Client: My target is an ACB domain-containing protein from Ciliophora.

Target sequence: MTIEEKFNKALNFIKEPPKGHPPVELTNQQKLTFYALFQQAKQGQCKGSQPSRLKIIERAKYDAWKALGNLSKEDSMNKYITELTKIAPNWDLPQPKL

Starting minibinder: QSEEERMREIAREILKRYFPDLSDEEIDEMIRENPEPLAEALIKGGAENFMEYVLSYALDKSGDWYQ

The two are predicted to dock like this:
């Protein structure tokens, strides 16, 4: 399985967890971390300038993405998978039937 | 007079506590830039954990961290 295939599985797991899996509860910091890694994996390095303090959400997203610096797209995919595995260790395993 | 005007006044009071260095005009701009997350935070969180609810709502709504 390629890194891209595993990354896409991770995205799908977060978007629609399998039936029977407990809900994945994330803190704001975890959500921002996943956002930043997703953007870096898809688009590469964060571009543009820091948004105004008045744009609360856009600024938080920008700051999280910008903090990744020049992390490669492949390394961003790996970190996304690693962070998901910390939160849901069995996310990549077949779901048992009950 | 309206419920929306009352909610806006409450949001101004809360935001001034979080951002005491911002002018009244800047607080009003912040409200105009973030209308839905601020409204949701007033309904669900009130003054306590207000900024956490604002961010949580916006991040959940956007979905740009998994698609």
């Amino acid at each position: 399985m390629t890194i891209e295939e595993k990354f896409n599985k991770a995205l799908n797991f977060i978007k629609e967890p399998p039936k029977g899996h407990p809900p994945v509860e994330l803190t704001n910091q975890q959500k921002l971390t996943f956002y930043a890694l997703f953007q870096q994996a898809k688009q590469g390095q964060c571009k543009g300038s820091q948004p105004s303090r008045l744009k609360i959400i856009e600024r938080a997203k920008y700051d999280a993405w910008k903090a990744l610096g020049n992390l490669s797209k492949e390394d961003s995919m790996n970190k996304y998978i690693t962070e998901l595995t910390k939160i849901a260790p069995n996310w990549d395993l077949p779901q048992p039937k009950l | 007079q309206s419920e929306e005007e009352r909610m806006r006044e409450i949001a101004r009071e809360i935001l001034k506590r979080y951002f005491p260095d911002l002018s009244d005009e800047e607080i009003d701009e912040m409200i105009r830039e973030n209308p839905e997350p601020l409204a949701e935070a007033l309904i669900k969180g009130g003054a306590e954990n207000f900024m956490e609810y604002v961010l949580s709502y916006a991040l959940d709504k956007s979905g740009d961290w998994y698609q």

Consultant: All structures and binding outcomes here are computational predictions, and none has been measured.

Client: Is the binder variant N34M better, worse or the same as the starting design?

Consultant: Far worse, by prediction. In a binder loop, N34 hydrogen-bonds to the backbone of target L54. Methionine cannot replace that bond and finds no steady partner. Contacts from other binder residues to target L54, I57 and K61 also disappear. The starting design remains the baseline.

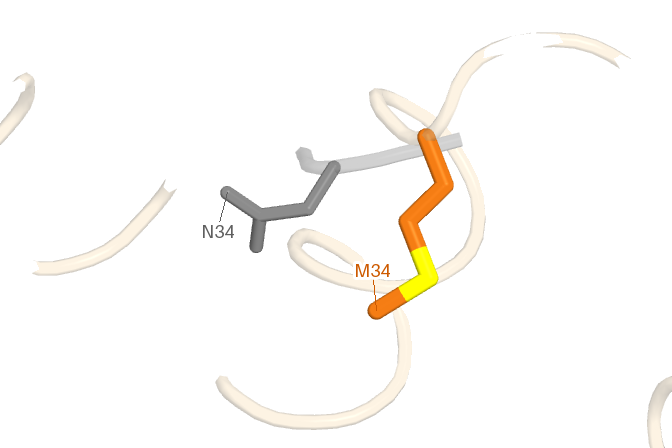
N34M, with the old binder laid onto the new pose, the old side chain gray and the new orange; target residues, blue in other close-ups, are too distant to appear. In every panel, a dashed line is a polar contact in that particular model; a bond that most other predictions lack is treated as absent in the text.

Client: So if I introduce L22W, does binding go down?

Consultant: Yes, predicted binding drops. This loop leucine only grazes target R53 and L54, while tryptophan rests against both, and binder E26 gains a salt bridge to R53. However, binder N34 loses its hydrogen bond, and M30 and P37 lose hydrophobic contacts. The larger ring may unsettle the surrounding fit.

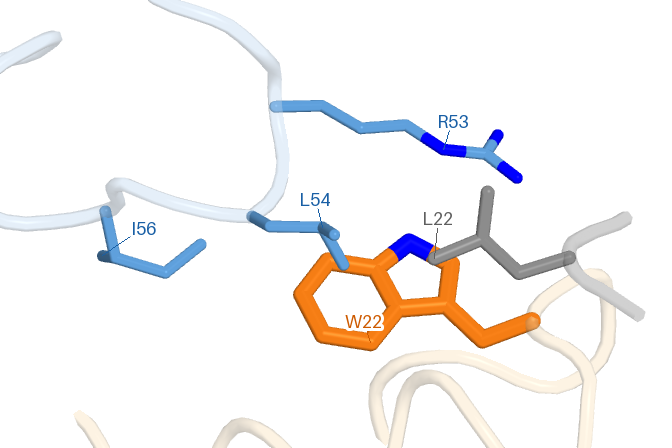
L22W beside target R53, L54 and I56.

Client: Suppose I introduce L59F. What happens to binding?

Consultant: It is predicted to fall sharply. L59, in binder helix 4, nestles among target N28, K31, L32 and K61. Phenylalanine loses touch with N28, and the hydrogen bond from binder S62 to K61 goes too. A rigid, flat ring probably fits this spot less well than branched leucine.

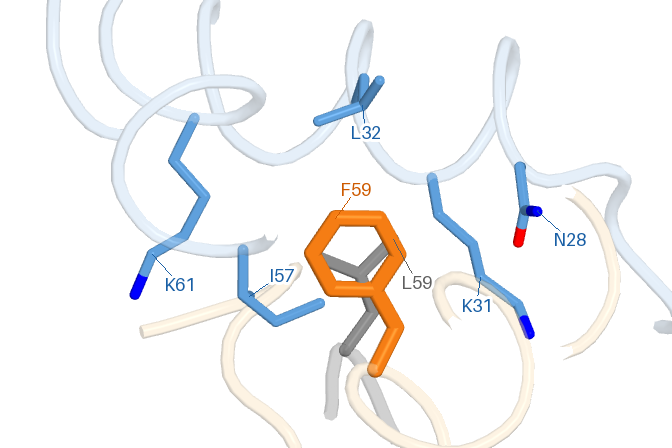
L59F among target N28, K31, L32 and K61.

Client: Can I order Y66W without worrying about losing binding?

Consultant: Yes, binding is expected to hold steady. In the binder's tail, either aromatic ring lies against target I14 and K15. The larger one reaches no new partner, and the baseline keeps tyrosine.

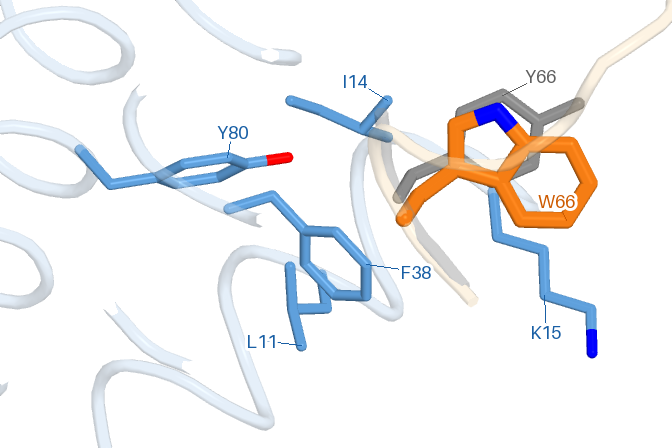
Y66W near target I14, K15, F38 and Y80.

Client: Should E29R be avoided?

Consultant: Not necessarily; it's modelled as neutral. Both side chains lean on target L54 from binder helix 2. That contact presumably uses their carbon stems, which would explain why reversing the charge matters little.

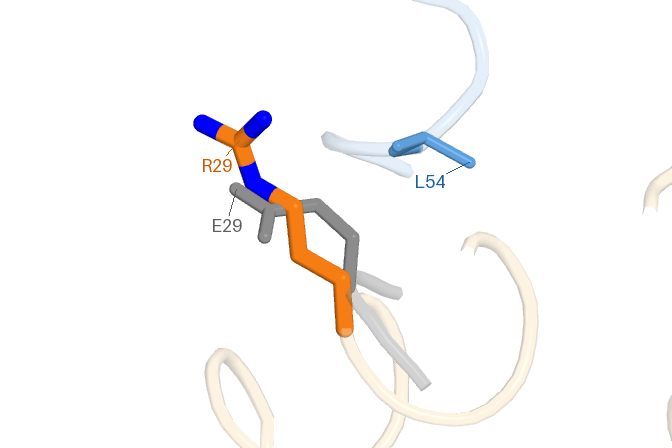
E29R beside target L54.

Client: How does N34W compare with the baseline?

Consultant: It is predicted to bind worse. Tryptophan gives up the hydrogen bond to the backbone of target L54 and merely brushes I56 and I57. Binder F19 and L22 gain contacts, but E29, P37 and S62 lose theirs. Together with methionine, this suggests that large hydrophobic side chains suit this loop position poorly.

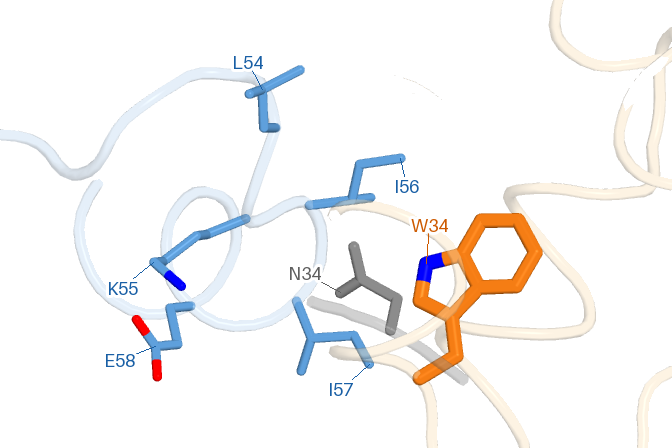
N34W near target L54, K55, I56 and I57.

Client: If I make F19Y, does binding go down?

Consultant: No, computed binding holds steady. This binder loop residue sits at the fringe, skimming target R53 as phenylalanine, and R53 and I56 as tyrosine. The added hydroxyl finds no hydrogen bond on the target.

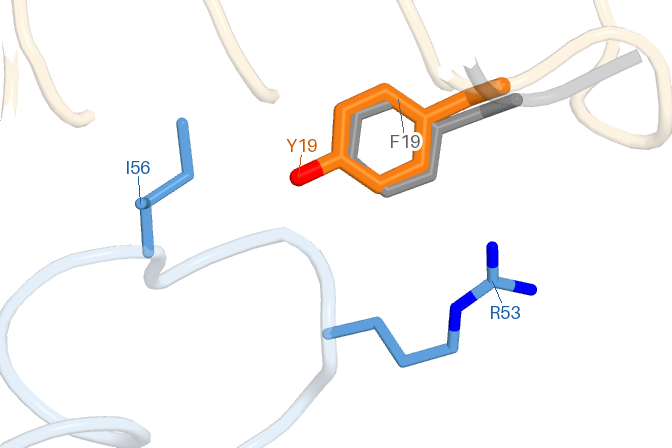
F19Y near target R53 and I56.

Client: What happens to binding with E33L?

Consultant: Predicted binding increases. In binder helix 2, glutamate has only glancing contact with target L54 and K55, whereas leucine settles against L54. The likely benefit is a nonpolar partner for that hydrophobic side chain where there was a charge. E33L joins the baseline.

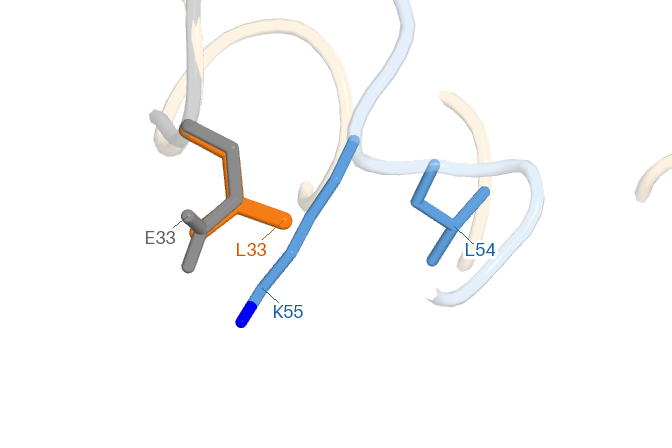
E33L beside target L54 and K55.

Client: Can I add Y66L without losing binding?

Consultant: No, binding is expected to drop. Leucine keeps the contact with target I14 but loses K15. Nearby, the backbone hydrogen bonds linking binder D64 to target Q39, and binder W65 to target Y80, both vanish. Since tryptophan is tolerated here, a broad aromatic face may help hold the tail in place.

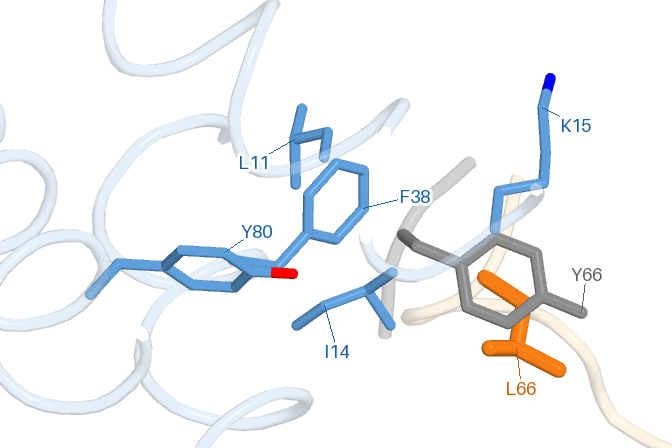
Y66L near target I14, K15, F38 and Y80.

Client: Should I avoid L59R?

Consultant: Yes, predicted binding falls steeply. This variant cannot be placed reliably on the target, so its contacts offer no explanation. Plausibly, arginine removes leucine's hydrophobic fit while bringing a positive charge close to target K31 and K61.

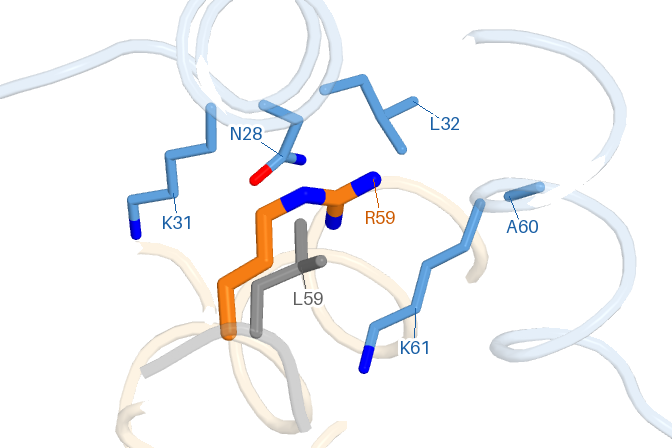
L59R with target N28, K31, L32 and K61.

Client: Is N34E better, worse or the same as the baseline?

Consultant: About the same, by prediction. Glutamate trades the hydrogen bond to target L54 for contact with I57. Binder L55 also reaches target A60, while binder L59 loses target N28. That hydrogen bond is therefore apparently dispensable. Polarity may be what separates glutamate from methionine and tryptophan, although only this variant also carries E33L. The baseline keeps N34.

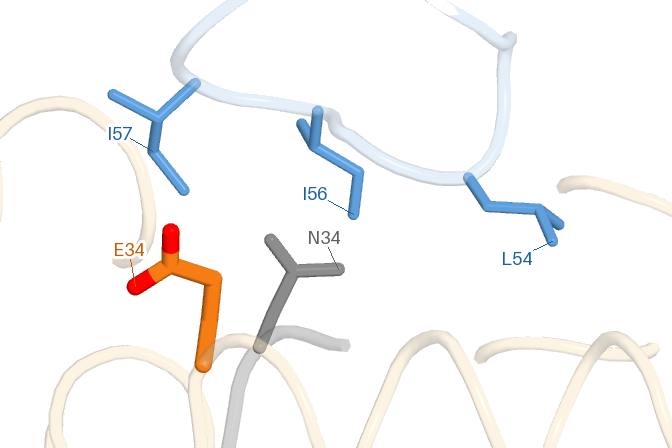
N34E near target L54, I56 and I57.

Client: So if I introduce A58G, does binding go down?

Consultant: No, it is predicted to go up. Alanine in binder helix 4 sits against target I57, which glycine hardly reaches. Meanwhile, binder N34 and V54 gain contact with target I56, and N34 adds a hydrogen bond to its backbone. Glycine usually costs helix stability, but removing the methyl group may let this region sit closer. The baseline becomes E33L/A58G.

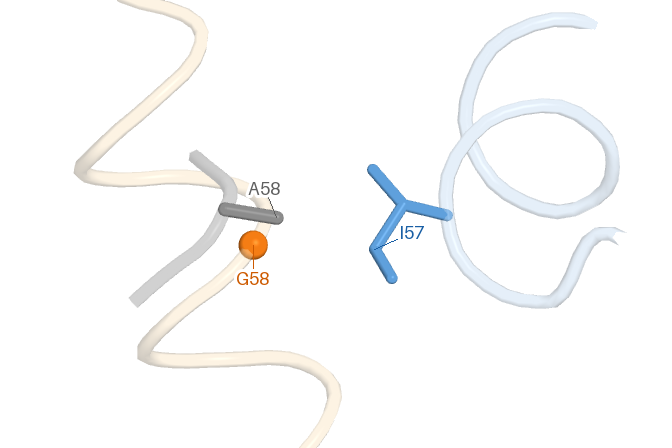
A58G beside target I57.

Client: Say I introduce L59W. What happens to binding?

Consultant: Computed binding decreases greatly. Tryptophan retains contact with target K31, L32 and K61, reaches Y35 and hydrogen-bonds to N28. Yet binder E26 and L55 lose target L54 and I57 respectively, and binder S56 loses its backbone hydrogen bond with N28. The bulky ring seems to win local contacts at the expense of the wider fit.

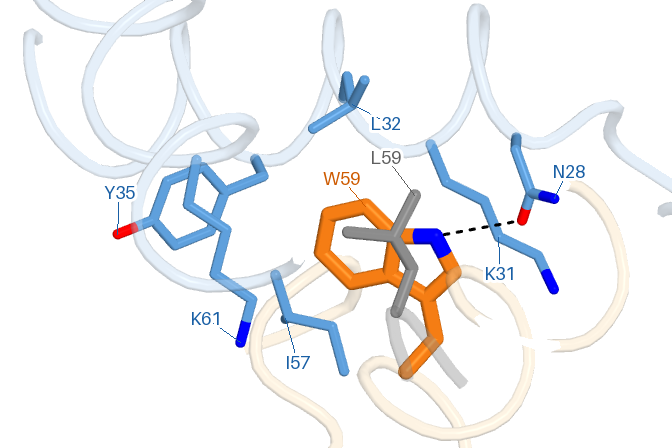
L59W among target N28, K31, L32, Y35 and K61.

Client: Can I order S56Q without sacrificing binding?

Consultant: Yes, predicted binding is about unchanged. Serine in binder helix 4 hydrogen-bonds with target N28 and K31, and glutamine only grazes them. Binder W65 gains a backbone-to-backbone hydrogen bond with target Y35 while losing contact with target F34. These changes may offset one another, or serine's bonds may contribute little.

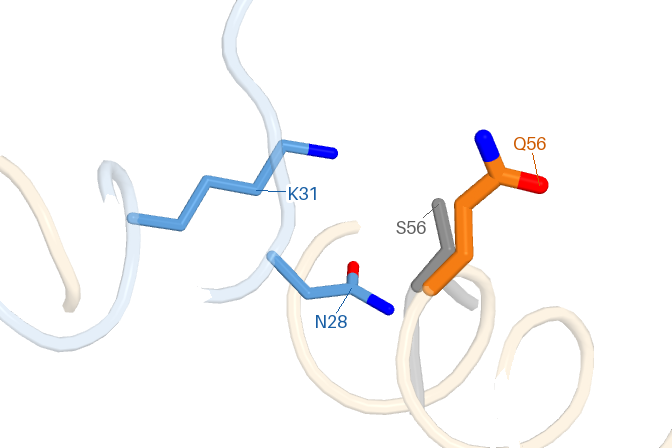
S56Q near target N28 and K31.

Client: Is W65Y a mutation to avoid?

Consultant: Not necessarily; the prediction is neutral. Tyrosine preserves this tail position's contacts with target I14, L26, F34 and Y35, plus the backbone hydrogen bond with Y80. It also touches target K31, and binder S62 bonds to target K61. The smaller aromatic appears sufficient for this largely hydrophobic patch, but is not carried forward.

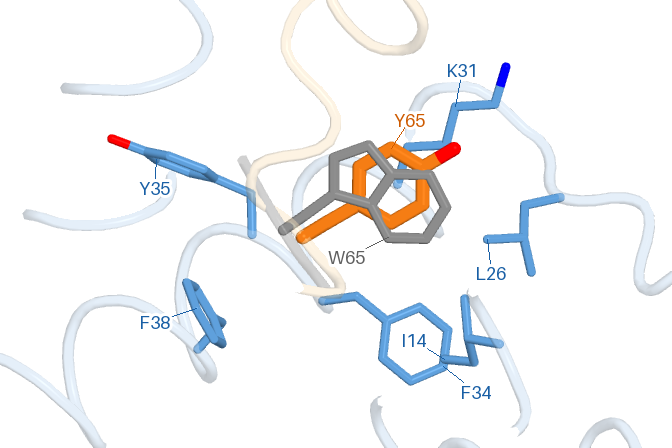
W65Y among target I14, L26, K31, F34 and Y35.

Client: Is Q67E better, worse or the same for binding?

Consultant: Much the same, as modelled. The binder's terminal residue exchanges contact with target F38 for contact and a salt bridge with K15. Such charge pairs often add little at a chain end, where water competes for them. Glutamine stays.

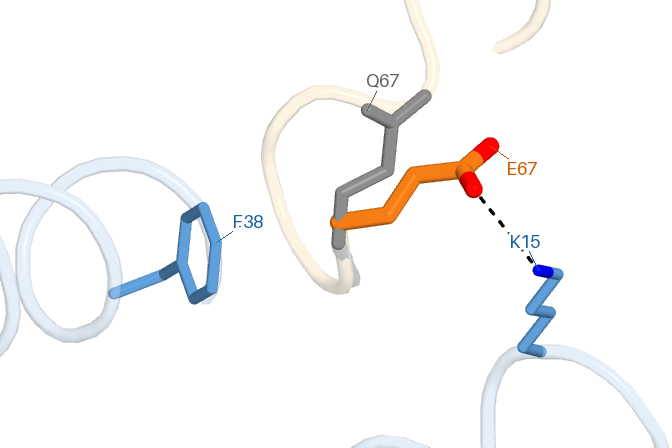
Q67E near target K15 and F38.

Client: Which design comes out best overall?

Consultant: E33L/A58G, which is predicted to bind far better than the starting design, with a confidently modelled interface.

Its sequence: QSEEERMREIAREILKRYFPDLSDEEIDEMIRLNPEPLAEALIKGGAENFMEYVLSYGLDKSGDWYQ

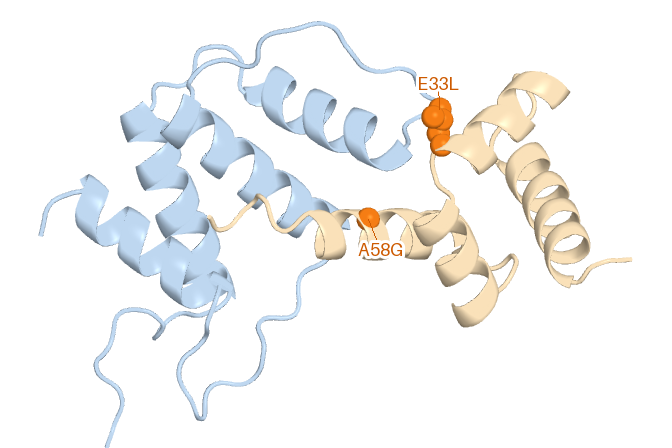
The whole final complex, with the target pale blue, the binder pale orange and E33L/A58G marked by orange spheres.

Client: What does this target want from a binder?

Consultant: The predictions favor hydrophobic cover for target L54, I56 and I57, supplied by binder residues including M30, L33, V54 and L55. In that region of the binder, they prefer glycine to alanine at 58, and a polar asparagine or glutamate at 34.

Binder position 59 looks the most demanding, with leucine far ahead of phenylalanine, tryptophan and arginine. The tail does well with tryptophan or tyrosine at 65 and 66, facing the patch around target I14. Binder D21, D60 and D64 form salt bridges with target R53, K31 and K61 respectively, though no variant tests their worth.

The predictions argue against aromatic bulk or positive charge at binder 59, large hydrophobic residues at 34, tryptophan at 22 and leucine at 66. They favor side chains that fit while preserving their neighbors' contacts.